# A helical minibinder against a MarR family regulator

The binder covers a surface of this MarR family DNA-binding transcriptional regulator made up of helices, neighbouring strands and a loop. A patch of nonpolar side chains lies within it, bordered by arginines.

Target sequence: MTTPEQPLEPMSPHEEALVRELARVMLVLPRAVDADMMREQRLPLSEYTTLMHLSEAADRRMRMSELASVCNLSLSGMTRIVARLETQGLVGRERCAEDARGWNAVLTDQGLARLQEAWPAHLASVRRHVLDHVDADDLTRLLGVMRRIAT

Starting binder: HKKKKKKLSKEDLEEIAVSVFFEITEGMDPEKDDLADVLKELKKRFEAMVKEEAPPELDEEEKEAIQEVYKEALEDIEEEYYRRKAEAEAQ

Predicted complex (target, then binder):
Amino acid sequence: MTTPEQPLEPMSPHEEALVRELARVMLVLPRAVDADMMREQRLPLSEYTTLMHLSEAADRRMRMSELASVCNLSLSGMTRIVARLETQGLVGRERCAEDARGWNAVLTDQGLARLQEAWPAHLASVRRHVLDHVDADDLTRLLGVMRRIAT
Amino acid sequence: HKKKKKKLSKEDLEEIAVSVFFEITEGMDPEKDDLADVLKELKKRFEAMVKEEAPPELDEEEKEAIQEVYKEALEDIEEEYYRRKAEAEAQ
């Protein structure tokens, strides 16, 4: 990271185009997938993503603050999503064993089943909006770039 | 065993708010519970947990964070209350 004391090189036309397209993808892509998920499954992408992260967590549970972080949501937003999923029986809650203040969200058997039911619609959406546009030759290179950017 | 109380971060306060939210919404029923009483309970529980965790004197940063998190918790409870009310009316 350079300091503001020295002039920065202006972006080239290709660099500017990349930054603009990346910004557009970050806004458009989740909205498009969310629309597909709502149409096919009546399940918002944010709820699908929550179930998915819990299914991959140790013992299918995760501290609320950690879940908010991996979902890239405020803790307030995550709490409201978990409350909705709880009233549907898809997620439970439990106190953290070593921290009386902390709470875990827990994926129920019904929540896992719901995730599995929604999985084909999510896969189809991701293929349509992302993967069908990525050549095999570009896949490994693009993955590498995205990992470096996301770190 | 005595523990020294330490400065509360905003993250600490947000976890307190989660705990209070879950405690209050367990069994909350808009047809039986008045919103004003629910919000009074929120205030009571939030203040009690902050007092248990915080040092005896709070700096200005802590006071601002407490007020900010409390405002968010109020909004979260109101939204959940009305969400459940809407579900009950649709049935």

The binder's helix 1 lays V18, F21 and F22 across the patch, which includes the target's M64, L75, T79, V82, A83 and W103. Helix 3 runs past target S76, R80 and R84, while helix 2 reaches target R101 through E53.

All structures here are computed, and each mutation's effect is judged from the predicted interface rather than measured. Every step modifies the template, meaning the best design up to that point.

## The end of helix 3 and the middle of helix 1

The first step, E87I near the end of helix 3, is expected to enhance affinity. Neither side chain touches the target steadily in this model, so the effect looks indirect. Elsewhere, binder E53 packs against target R101 and binder R83 hydrogen-bonds to the backbone of target A83. Less favourably, binder E15 loses its hydrogen bond to target S65, and binder R84 approaches the similarly charged target R93. Isoleucine may let the helix settle differently, and it stays in the template.

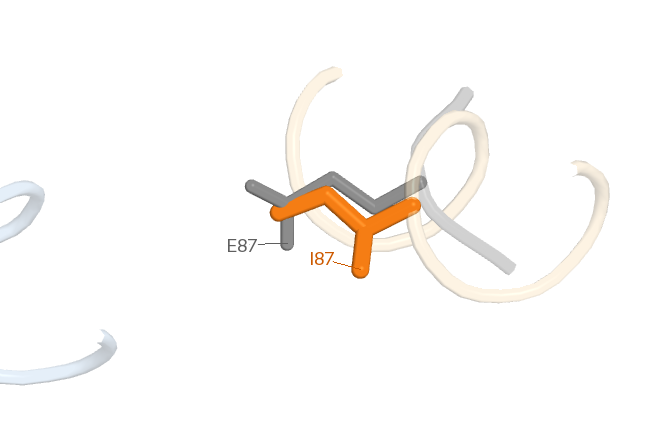
The E87I site, with no target residue near enough to draw; close-ups show the old side chain in gray, the new one in orange and target residues in blue. These views use one predicted model apiece and draw its polar contacts as dashes; the discussion ignores those that don't recur across predictions.

With S19D, in helix 1, the modelled interaction gets weaker. Aspartate keeps the serine's hydrogen bond to target W103 and adds a salt bridge to target R95, while binder R84 no longer sits near target R93. All of that looks favourable, so the contacts do not explain the result. Serine is retained.

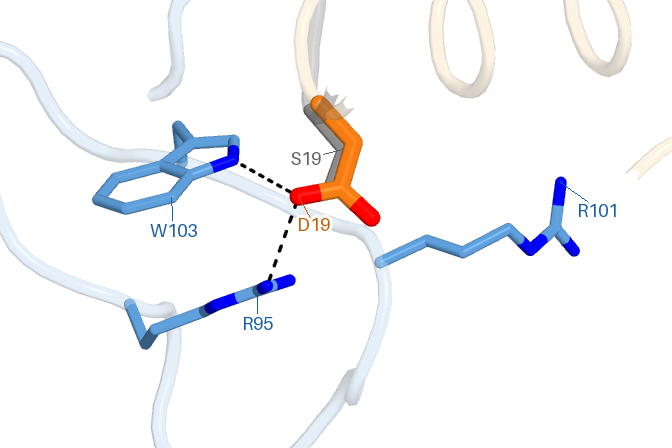
S19D with target R95, R101 and W103.

## Helix 3 and its neighbour, helix 2

R83F is expected to reduce affinity sharply. In the template, this helix 3 arginine packs against target R84 and hydrogen-bonds to target T87 and the backbone of A83. A phenylalanine side chain cannot make those bonds, which may contribute, but the variant cannot be placed reliably enough to tell. It is set aside.

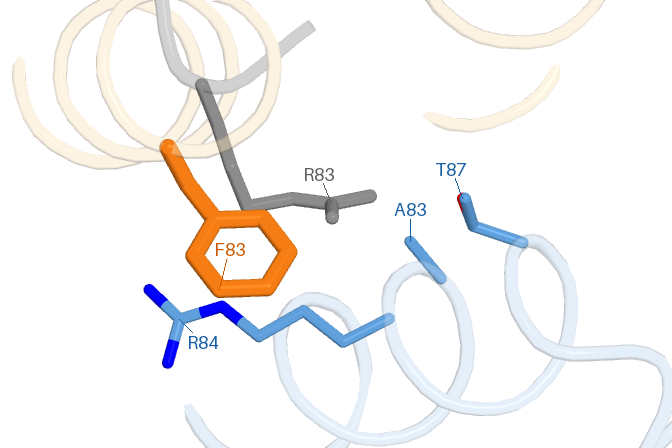
R83F with target A83, R84 and T87.

The pair E52D/R83K is expected to give a much weaker binder. E52, in helix 2, has no lasting contact with the target, whereas binder R83 has the hydrogen bonds just described. The predicted arrangement becomes uncertain, and this step alone cannot apportion the loss. Neither mutation is kept.

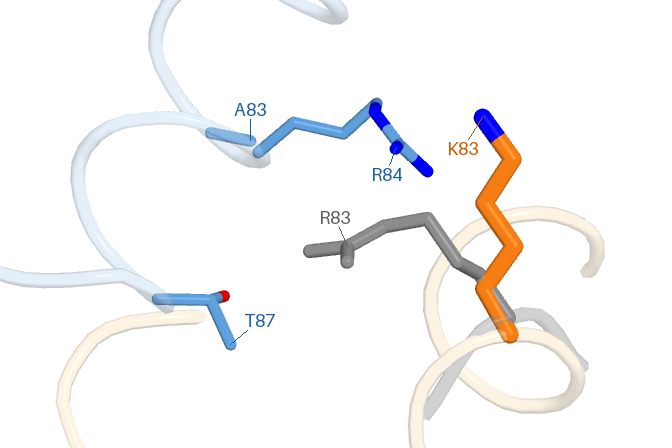
The R83K site of the double mutant, with target A83, R84 and T87.

E52S leaves predicted affinity about where it was. Serine stays clear of the target, as glutamate did, and the only addition is packing between binder E23 and target R95. The charge at position 52 appears to matter little, and the template is unchanged.

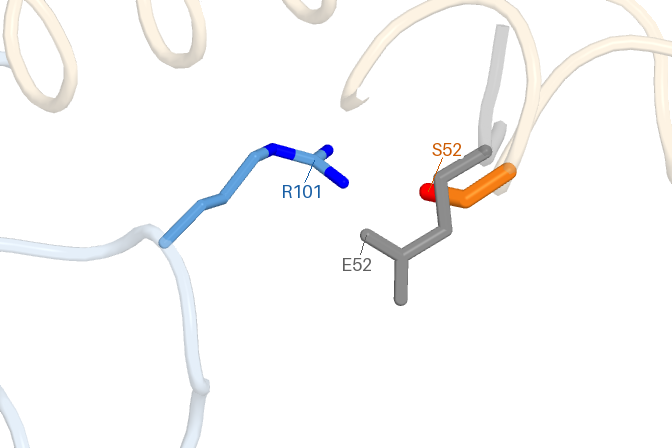
E52S with target R101.

On its own, R83K is expected to hurt badly. The model again finds no dependable placement, so this mutation is enough to account for the earlier pair's result. Lysine keeps the positive charge but is shorter and lacks arginine's flat, branched hydrogen-bonding group. Charge alone apparently cannot replace what arginine does against target A83, R84 and T87, so R83 stays.

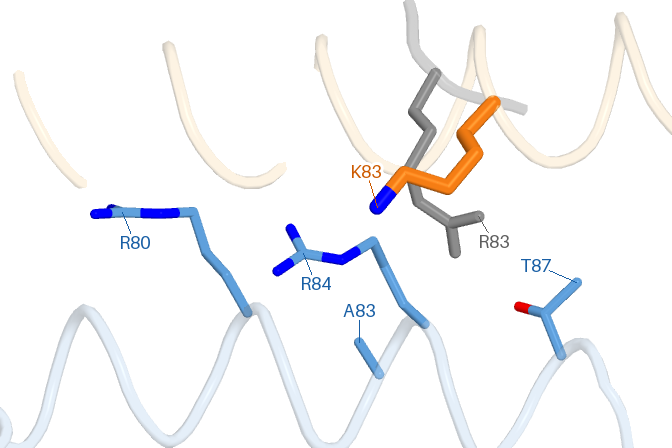
R83K with target R80, A83, R84 and T87.

E72G, earlier in helix 3, makes no real difference to the modelled interaction. Glutamate packs against target S76 and glycine gives up that contact, which suggests it contributes little. The template keeps E72.

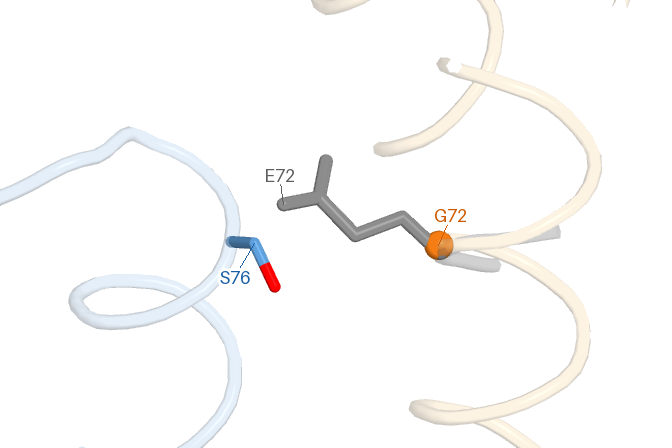
E72G with target S76.

Together, E80L/R83F are expected to bind about as well as the template. Binder E80 only grazes target A83 and T87, whereas leucine packs against A83. Phenylalanine trades the arginine's hydrogen bonds for packing on target R84, T87 and Q88. Binder R84 now packs and hydrogen-bonds with target T87, while the contacts from binder E15 to target R63 and from E72 to target S76 disappear.

The only difference from R83F alone is E80L, so leucine offsets that large predicted loss, perhaps by giving the helix another foothold. What position 83 tolerates thus depends on its neighbour. With no net gain, the pair is not adopted.

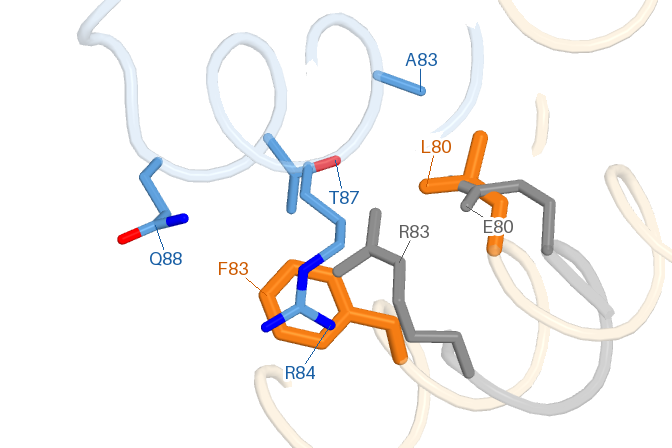
E80L/R83F with target A83, R84, T87 and Q88.

## The nonpolar patch and its rim

V18M/D76N is expected to enhance affinity greatly. In helix 1, valine touches only target L75 in the template, while the longer, flexible methionine also reaches M64 and W103. In helix 3, asparagine preserves the hydrogen bond to target S76 and the packing on R80, but exchanges the salt bridge with R80 for a hydrogen bond. Binder E15 also settles against target L75, and E23 against R95.

Fuller coverage of the nonpolar patch is a plausible cause, but neither mutation is tested alone and the credit cannot be divided. Both enter the template.

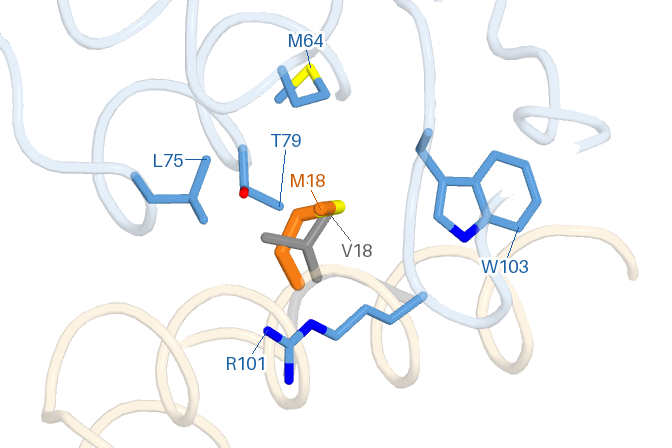
The V18M site of the double mutant, with target M64, L75, T79, R101 and W103.

On this template, S19D leaves the modelled interaction essentially unchanged. Serine packs against target R101 and hydrogen-bonds to W103; aspartate keeps the latter contact and again pairs with R95. Meanwhile, binder F22 and T25 lose hydrogen bonds to target R93, and E23 stops packing on R95. In neither background does the added salt bridge bring a predicted gain, so serine remains.

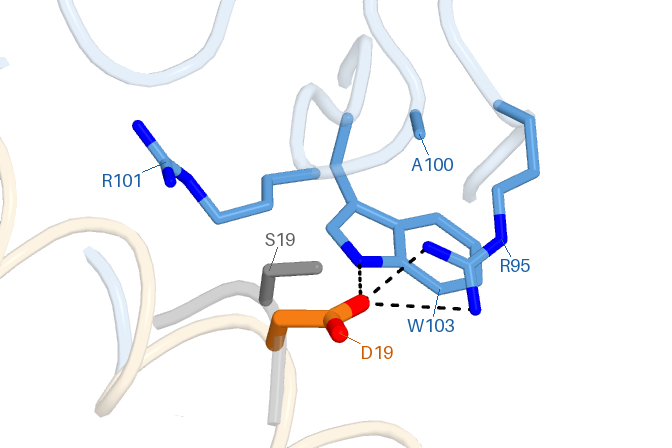
S19D with target R95, A100, R101 and W103.

I16V, also in helix 1, is expected neither to help nor to hurt. Both side chains merely brush target R101, and binder D12 picks up a backbone hydrogen bond with that arginine. So peripheral a contact seems indifferent to the loss of a methyl group. I16 is retained.

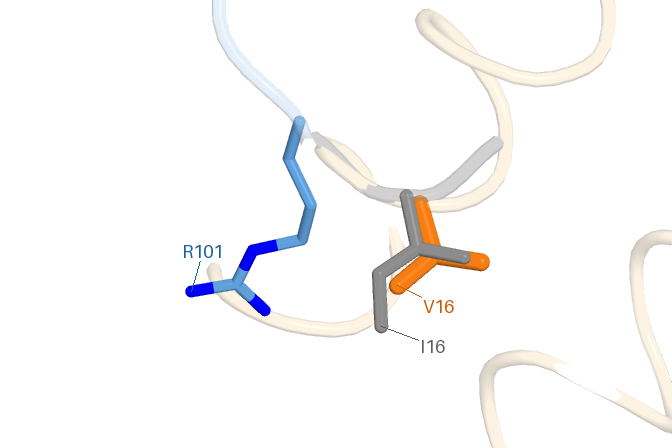
I16V with target R101.

## The arginine-rich borders and the centre

E80L, now by itself, is expected to make a stronger binder. As before, leucine packs against target A83 where glutamate hardly reaches it, and a nonpolar side chain is a natural partner for alanine's methyl group. Binder E26 gains a salt bridge to target R95, N76 a hydrogen bond to the backbone of target S76, and E79 packing on target R80. In exchange, binder D12 loses its salt bridge to target R101, S19 its hydrogen bond to W103, and E23 its packing on R95. The benefit may therefore include some resettling of the interface. L80 is carried forward.

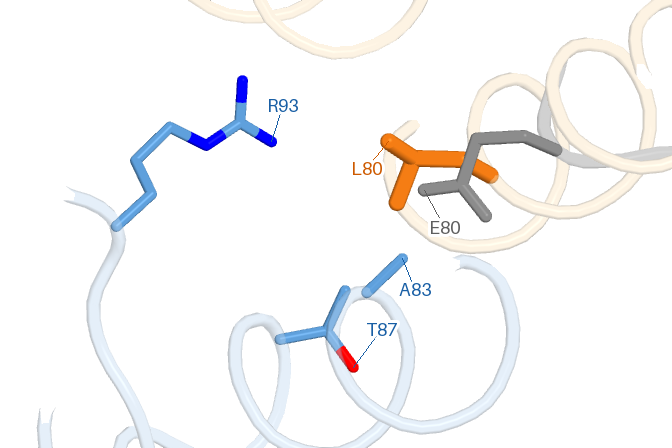
E80L with target A83, T87 and R93.

Under E15R/E53P the modelled interaction gets far weaker. Binder E15 and E53 both form salt bridges to target R101, and E15 also packs on L75. The variant has no trustworthy pose, but the chemistry suggests reasons: both acids are removed, a positive charge is put near R101, and proline can disrupt helix 2. Either mutation or both could be responsible, and both are dropped.

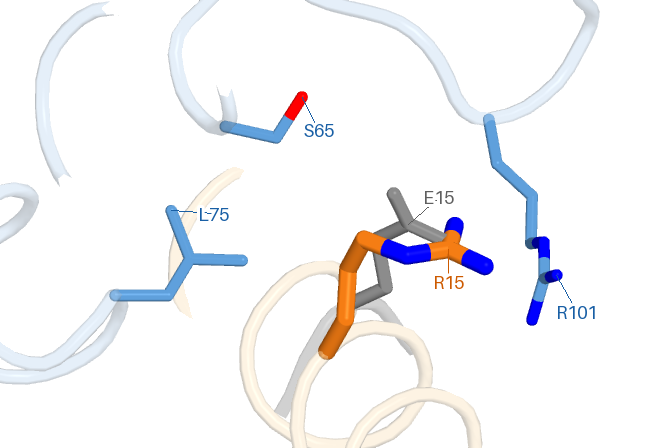
E15R, with the variant laid onto the template's pose, beside target S65, L75 and R101.

R84K, in helix 3, has little effect on predicted affinity. The binder's arginine sits close to the positive charge of target R93, whereas lysine just skims target T87. That proximity of like charges seems to cost little, and the template keeps its arginine.

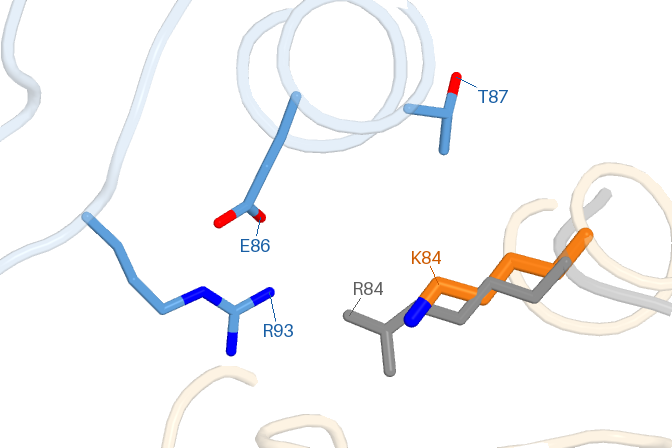
R84K with target E86, T87 and R93.

F22D is expected to reduce affinity severely. This helix 1 phenylalanine packs among target M64, T79, V82, R93 and W103, with a backbone hydrogen bond to R93 as well. The aspartate variant cannot be positioned with confidence, probably because a short, charged side chain neither fills this largely nonpolar site nor is easily buried there. F22 stays.

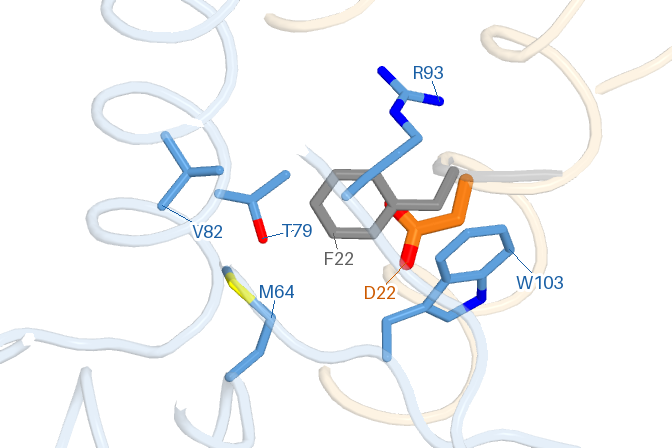
F22D, with the variant laid onto the template's pose, among target M64, T79, V82, R93 and W103.

## What the target wants

The best design carries V18M/D76N/E80L/E87I. It is expected to be a much stronger binder than the starting design, and its interface is predicted with confidence.

Final binder: HKKKKKKLSKEDLEEIAMSVFFEITEGMDPEKDDLADVLKELKKRFEAMVKEEAPPELDEEEKEAIQEVYKEALENIEELYYRRKAIAEAQ

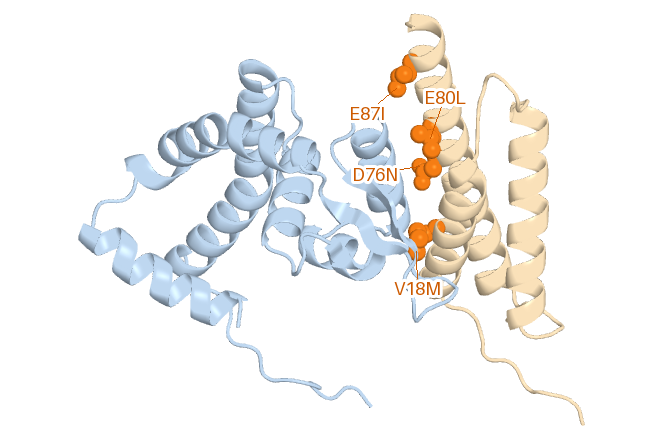
The final complex, with the target in pale blue, the binder in pale orange and side chains that differ from the start as orange spheres.

The predictions favour a nonpolar centre on helix 1, with aromatic F22 in its pocket, F21 against target T79 and A83, and M18 reaching target M64, L75 and W103. On helix 3 they favour N76 beside target S76 and R80, though its contribution is not separated from that of M18. They also favour nonpolar L80 against target A83 and I87, which in the final model packs on target T87. Arginine suits binder position 83, where it ends up packing on target R84 and T87. At the rim, acidic E15 and E53 pair with target R101, and E26 with target R95.

The models argue against aspartate at binder position 22, the combination of arginine at 15 with proline at 53, lysine at 83, and phenylalanine at 83 without L80. Binder positions 16, 52, 72 and 84 tolerate the substitutions tried, while aspartate at 19 is at best neutral despite its salt bridge. Overall, the predictions favour keeping the existing acids at target R101 and extending nonpolar packing.